# Editing a helical minibinder against an FHA domain

The target was an FHA domain-containing protein from Chloroflexota: MQPIEAKGQIVIQIVQQDAEDNPVLQLDSPGVEGYVIGRSDEGSSYQPDIDLTAHNAQSLGLSRRHAALVRYRGYVHVMDLGSMNGTFINGERLLPFDAYALKSGDQVSLANLLIRVLQEL

The starting design was an 81-residue minibinder: DALRREIHEHIDRLLDEFQEALPRESRYSDPADREAERRLQEYLARRAQAFLRNRDQSVEELLAELRRALEEALEQARRRQ

Predicted complex (target, then binder):
């Protein structure tokens, strides 16, 4: 299992059951303050750094401020931000506001929405 | 659970208020404002979680406590400006 270094770029792959190709987002590795992952909502001006609204986030149970990708000790971590329905790594629920190191191949669930974080070469 | 949902929605509203009170330039690039928001969010979430476990006080008392935390965070952010 290869930990994901917090340098260069990363790819976030949104895992969808009925799609021939999963959507991907390419972005710089997160800093200490990180990227908030969540959704937006009509009637609010709030928009997270990684906005998954276009991928059925609300119906899949995502919170507006669901999780964050952060840099910790040179590696990419995911942190649940007190979400309504939880954040999971490979089926195990995370404690809120604890940082968990991501490894290449980990499956991250934000409520019922699945993503993978991959290191760009 | 309707109570859990009500509290989460209230926390979202408080965090929206915090962001809306910041200068627009600060919201996008100022690390101190992003860190302050993260610390406020963590406090609100942990307090709500503790309340849901123990139910030592009324919901009304909890929500008043959360609002006081928002007001304190805003005061500290204004001093930094």
């Amino acid at each position: 299992m290869q930990p994901i270094e917090a340098k260069g770029q990363i790819v976030i792959q949104i895992v969808q059951q009925d799609a021939e190709d999963n959507p991907v987002l390419q972005l710089d590795s997160p800093g200490v303050e990180g990227y908030v992952i969540g959704r937006s909502d009509e009637g609010s001006s709030y928009q997270p750094d990684i906005d998954l609204t276009a991928h059925n986030a609300q119906s899949l149970g995502l919170s507006r401020r669901h999780a964050a990708l952060v840099r910790y000790r040179g590696y990419v971590h995911v942190m649940d931000l007190g979400s309504m329905n939880g954040t999971f790594i490979n089926g195990e629920r995370l404690l809120p506001f604890d940082a968990y190191a991501l490894k290449s191949g980990d499956q991250v669930s934000l409520a019922n929405l699945l993503i993978r974080v991959l290191q760009e070469l | 659970d309707a109570l859990r949902r009500e509290i989460h929605e209230h926390i979202d509203r408080l965090l929206d208020e915090f962001q809306e009170a910041l200068p627009r330039e600060s919201r996008y690039s100022d690390p101190a404002d992003r860190e302050a928001e993260r610390r406020l969010q963590e406090y609100l979430a942990r307090r709500a979680q503790a309340f849901l476990r123990n139910r030592d006080q009324s919901v009304e008392e909890l929500l008043a406590e959360l609002r006081r935390a928002l007001e304190e965070a805003l005061e500290q952010a204004r001093r930094r400006q």

The site consisted mostly of target loops, with a few strand residues among them. Binder helix 1 ran from the target's Met84, past the basic pair Arg64 and Arg65, to Ser44 and Tyr46. Helix 2 met the target's acidic Glu33 and Asp49, approached Arg65 as well, and continued over hydrophobic Leu81 and Phe97.

All structures and effects here are a structural model's predictions, plausible but untested by experiment. Each design was made from the best one so far, the incumbent, and compared with it.

## 1. Glu37→Asp + Ala45→Gly

With Glu37→Asp + Ala45→Gly in binder helix 2, the modelled interaction got weaker. Glu37 had formed a salt bridge with target Arg65, and Ala45 had rested against target Phe97. The variant could not be placed reliably. Aspartate has less reach, while glycine removes a methyl group and loosens a helix, so either edit could have been responsible. Neither was kept.

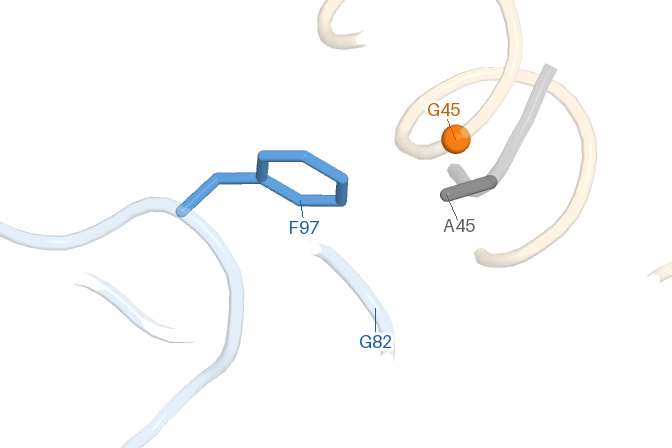
Ala45→Gly near target Gly82 and Phe97, with the old residue in gray, the new one in orange and the target's residues in blue. Each close-up shows one of several predicted models, with close polar atoms joined by dashes; some don't hold up in repeat predictions, and the text doesn't count them.

## 2. Arg38→Glu + Gln41→Leu

Arg38→Glu + Gln41→Leu was expected to reduce affinity sharply and was dropped. Binder Arg38 had hydrogen-bonded to the backbone of target Glu33. Gln41 had lain against target Arg65 and Leu81, bonding to the latter's backbone. No dependable binding arrangement emerged. Placing a carboxylate beside Glu33 may have been costly, but this design could not separate the two edits.

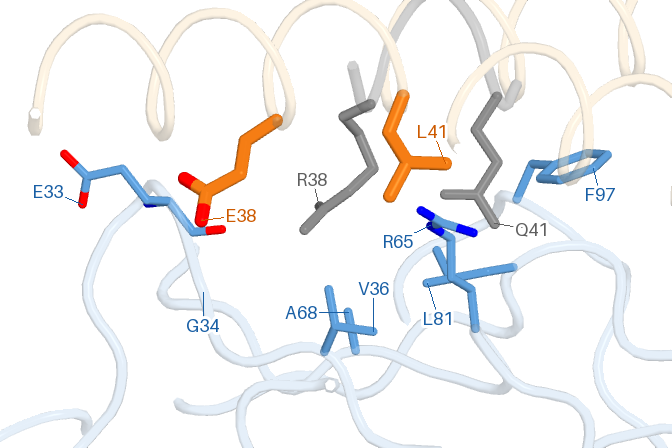
Arg38→Glu + Gln41→Leu, with target residues including Glu33, Arg65, Leu81 and Phe97.

## 3. Asp12→Asn

Asp12→Asn in helix 1 improved predicted binding and gave a new incumbent. The aspartate had made salt bridges with target Arg64 and Arg65. Asparagine stayed against Arg64 and hydrogen-bonded to Arg65, while binder Glu9 picked up a salt bridge with Arg64. A neutral amide apparently sufficed here, perhaps because nearby binder acids could balance the arginines' charge.

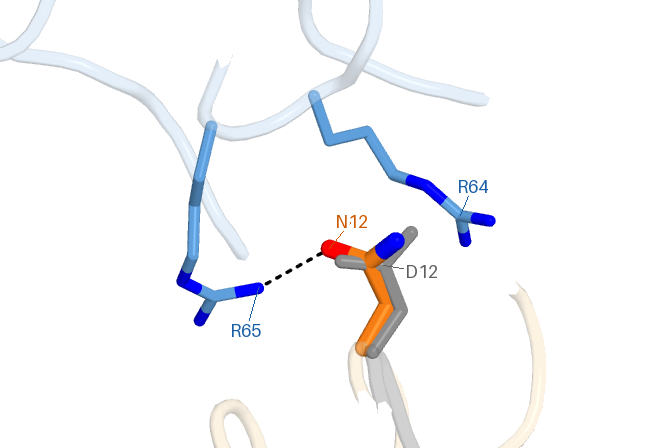
Asp12→Asn beside target Arg64 and Arg65.

## 4. Glu37→Gln

The modelled interface deteriorated with Glu37→Gln, so glutamate stayed. The binder adopted a different pose, in which Gln37 lay against target Phe97 and no longer paired with Arg65. Since glutamine is nearly the same size as glutamate, the result suggested that the charge at this position helped to orient the binder.

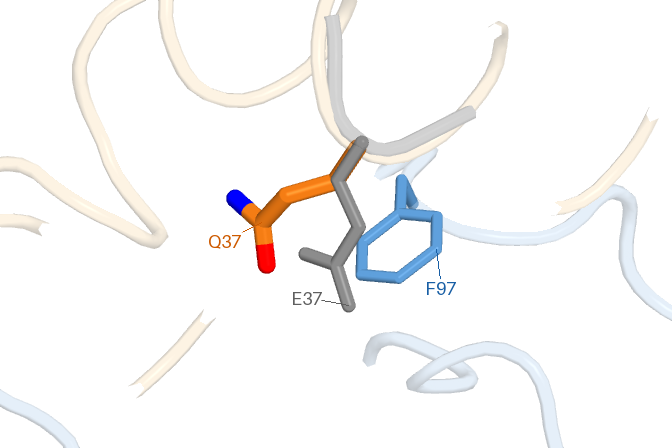
Glu37→Gln and target Phe97, with the old binder superimposed on the new pose.

## 5. Glu9→Asn

Glu9→Asn left predicted binding essentially unchanged and was not adopted. The salt bridge to target Arg64 became a hydrogen bond, and binder Gln19 gained a hydrogen bond to target Arg65. The charge on Glu9 therefore seemed dispensable, at least when other polar contacts replaced it.

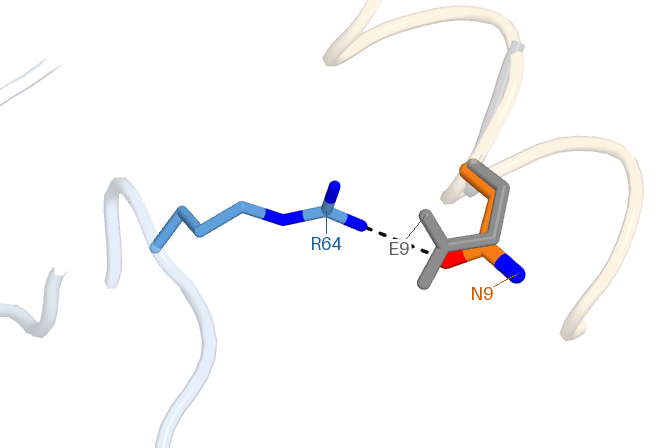
Glu9→Asn next to target Arg64.

## 6. Gln19→Ile

Gln19→Ile was predicted to be very harmful, and the incumbent stood. From helix 1, the glutamine had leaned on target Tyr46; with isoleucine, the binder's position became uncertain. An aromatic neighbour might seem to invite a hydrophobic residue, but isoleucine branches close to the backbone and probably could not reproduce the fit of a flexible, polar-tipped chain.

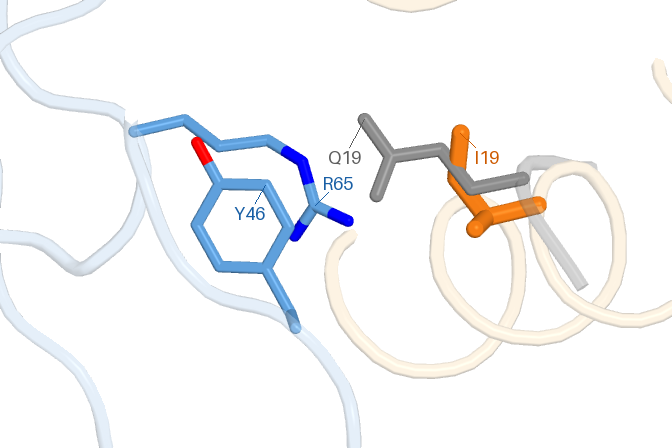
Gln19→Ile with target Tyr46 and Arg65.

## 7. Arg4→Met + Arg34→Gln

Combining Arg4→Met + Arg34→Gln made the modelled interaction much weaker, and both were discarded. Binder Arg4 had touched target Met84 and hydrogen-bonded to its backbone. Arg34 had lain along target Glu33, bonded to the Gly34 backbone and formed a salt bridge with Asp49. The new complex was too uncertain to interpret. Methionine cannot donate that hydrogen bond and glutamine cannot form an ion pair, so either loss may have mattered.

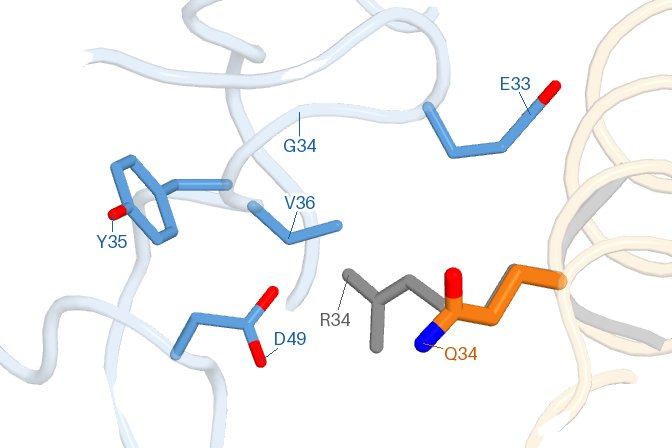
Arg34→Gln near target Glu33, Gly34 and Asp49, with the variant superimposed on the earlier pose.

## 8. Leu15→Phe

Predicted binding fell steeply with Leu15→Phe, which was rejected. The binder's leucine had sat against target Arg65, whose side chain offers packing surface as well as charge. The variant found no well-defined placement. Most likely the larger, rigid ring did not fit around an arginine already engaged by both helices.

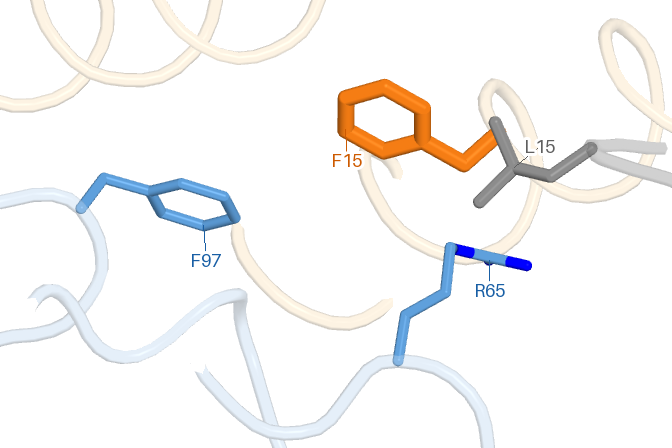
Leu15→Phe with target Arg65 and Phe97.

## 9. Glu35→Leu + Arg46→Gln

The modelled interface improved with Glu35→Leu + Arg46→Gln, and both helix 2 edits were carried forward. The contacts did not explain why. Position 35 had no consistent target partner before or after. Arg46 had only grazed target Pro96 and Phe97, and Gln46 made no lasting contact. Binder Ala45 even lost its contact with Phe97. Neither edit could be credited alone.

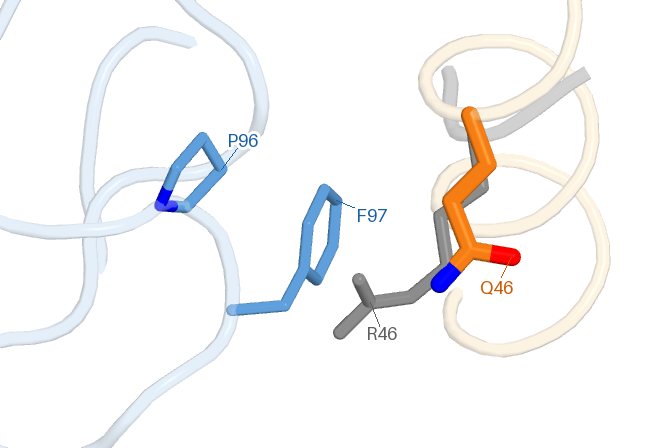
Arg46→Gln near target Pro96 and Phe97.

## 10. Asn54→Glu

Asn54→Glu was expected to reduce affinity and was left behind. Neither residue, at this far end of binder helix 2, made persistent contact with the target. The added charge may have acted indirectly, but the interface offered no explanation.

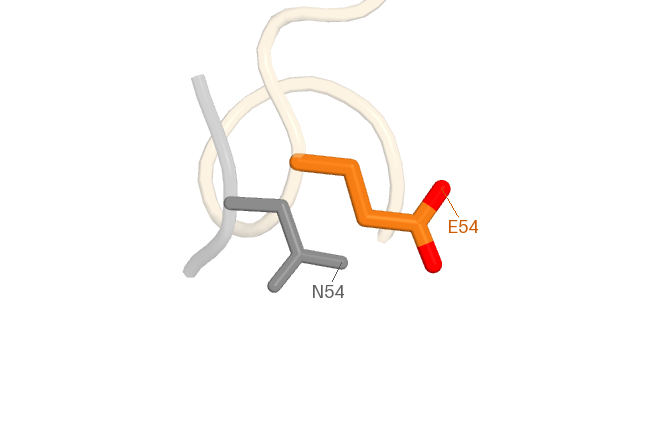
Asn54→Glu, with no target residue near enough to be drawn.

## 11. Glu42→Arg

The charge reversal Glu42→Arg was predicted to be harmless, but it did not displace the incumbent. Like glutamate, arginine lay against target Phe97, and it added a hydrogen bond to that residue's backbone. Binder Leu35 also met target Glu33, and Ala45 returned to Phe97. These extra contacts brought no clear benefit, and the sign of the charge seemed to matter little.

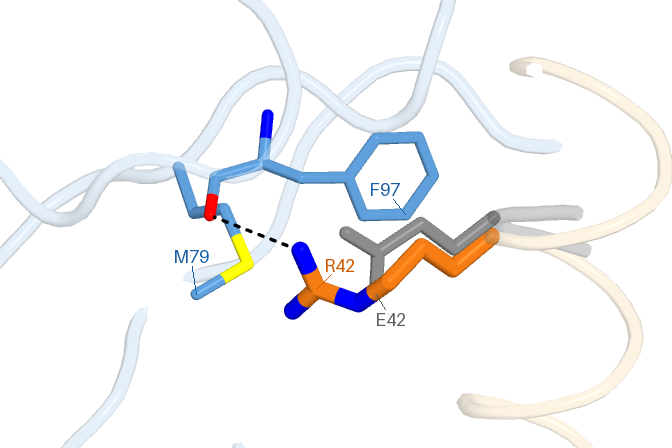
Glu42→Arg with target Met79 and Phe97.

## 12. His8→Gln

After His8→Gln in helix 1, the modelled interaction became far weaker, so histidine was retained. It had nestled against target Met84, and without it no reliable complex was obtained. Glutamine can mimic some of histidine's hydrogen bonding but lacks its aromatic ring, which may be what suited the methionine.

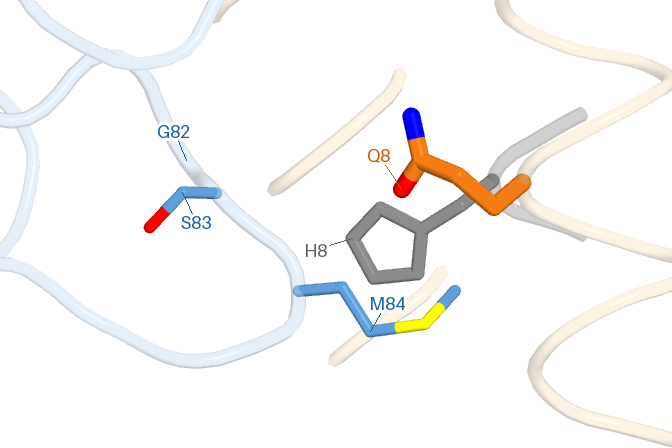
His8→Gln beside target Gly82, Ser83 and Met84.

## 13. Gln41→Thr

Gln41→Thr greatly reduced predicted binding and was not kept. In the incumbent, Gln41 touched target Arg65, Leu81 and Phe97 and hydrogen-bonded to the Leu81 backbone. The variant's placement was unreliable. Threonine is short, β-branched and less comfortable in a helix, and it probably could not fill the space between these residues.

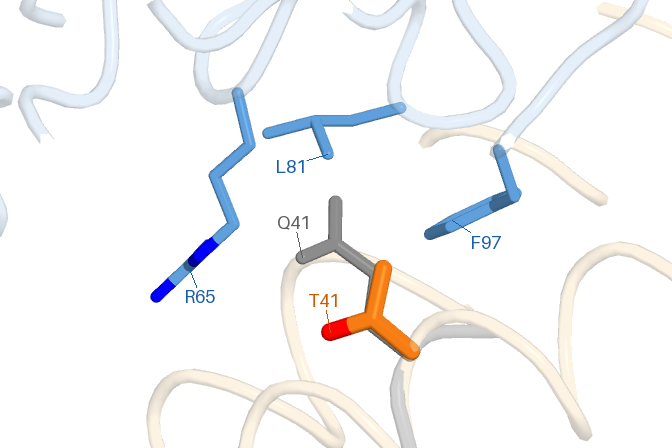
Gln41→Thr with target Arg65, Leu81 and Phe97, the variant superimposed on the earlier pose.

## 14. Arg34→Lys

Arg34→Lys was expected to enhance affinity, and this design became the incumbent. Lysine preserved arginine's contacts with the target: the packing along Glu33, the hydrogen bond to the Gly34 backbone and the salt bridge with Asp49. Elsewhere, binder Leu35 came against Glu33 and Ala45 regained target Phe97. The smaller cationic group may have let helix 2 settle more snugly.

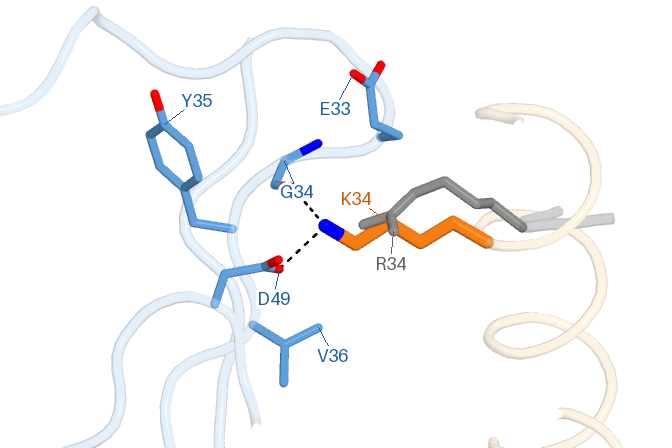
Arg34→Lys among target Glu33, Gly34, Tyr35, Val36 and Asp49.

## 15. Gln41→Leu

On its own, Gln41→Leu made no appreciable difference to the modelled interaction, and glutamine stayed. Leucine gave up the hydrogen bond to the target's Leu81 backbone but fitted against Arg65, Leu81 and Phe97. Taken with the threonine result, this suggested that filling the space mattered more than the bond. It also cast suspicion on Arg38→Glu in design 2, although the binder had changed since then.

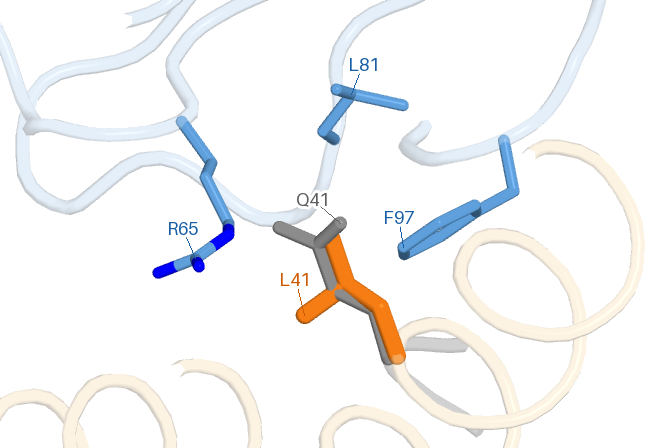
Gln41→Leu with target Arg65, Leu81 and Phe97.

## 16. Glu42→Leu

The modelled interface deteriorated severely with Glu42→Leu, which was set aside. Glutamate had rested on target Phe97, and the variant yielded no trustworthy contacts to compare. Because arginine had been tolerated, loss of negative charge was an unlikely cause. Glutamate and arginine can both lay methylene groups against a ring while holding a charged tip in water, which may be what leucine lacked.

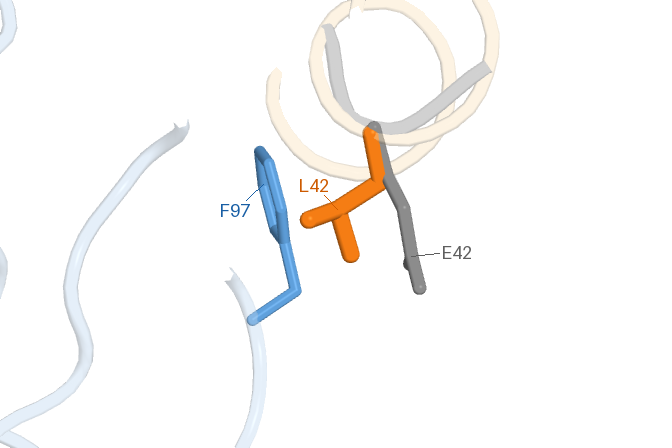
Glu42→Leu and target Phe97, with the variant superimposed on the earlier pose.

## 17. Tyr28→Gly + Asn54→Gly

With Tyr28→Gly + Asn54→Gly, predicted binding stayed about level, and the incumbent remained. Tyr28, in a binder loop, had lain against target Tyr46, whereas glycine only brushed target Asp49. Position 54 still had no regular partner. The aromatic contact seemed expendable, unless the two edits offset each other.

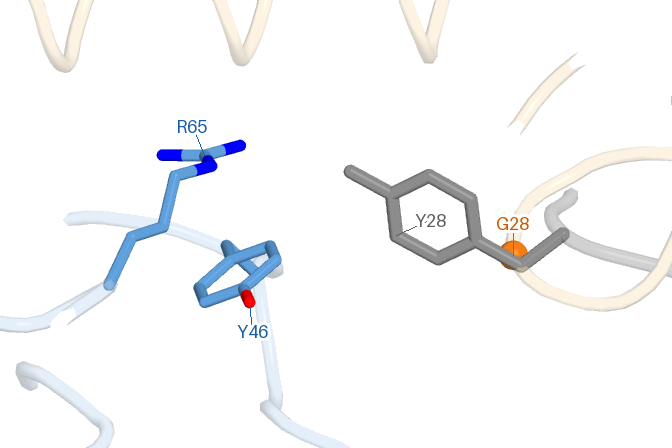
Tyr28→Gly near target Tyr46 and Arg65.

## The final design and what the target wants

The best design overall was design 14, carrying Asp12→Asn + Arg34→Lys + Glu35→Leu + Arg46→Gln. Its predicted binding was far better than the starting design's, and its interface was modelled with confidence.

Its sequence was: DALRREIHEHINRLLDEFQEALPRESRYSDPADKLAERRLQEYLAQRAQAFLRNRDQSVEELLAELRRALEEALEQARRRQ

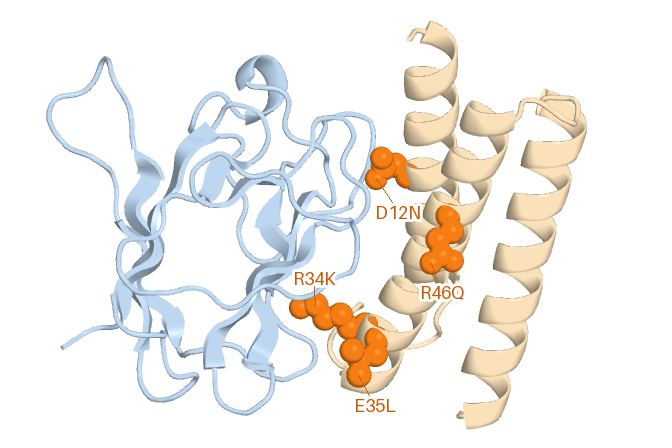
The whole final complex, with the target in pale blue, the binder in pale orange and the side chains that differ from the start as orange spheres.

The predictions favored a binder that surrounded target Arg65 with mixed chemistry: a neutral amide at position 12, leucine at 15 and glutamate at 37. Binder Asp16, never edited, also paired with target Arg64 and Arg65. Position 41 appeared to need enough reach to fill the space between target Arg65, Leu81 and Phe97, which glutamine or leucine supplied.

Around that centre, they favored histidine at binder position 8 against target Met84, glutamine at 19 against Tyr46, and a positive charge at 34, preferably lysine, facing Glu33 and Asp49. Beside target Phe97, position 42 accepted a flexible side chain of either charge. Binder Arg4, Arg38 and Ala45 looked worth preserving, as did the Leu35 and Gln46 pair, though each was tested only alongside another edit. Positions 9 and 28 seemed more forgiving.

The predictions argued against β-branched replacements at binder positions 19 and 41, a bulky ring at 15, loss of the ring at 8 or the charge at 37, and glutamate at 54. They also warned against choosing a hydrophobic residue simply because the target offered an aromatic one: next to both Tyr46 and Phe97, flexible chains with polar ends at positions 19 and 42 were strongly preferred.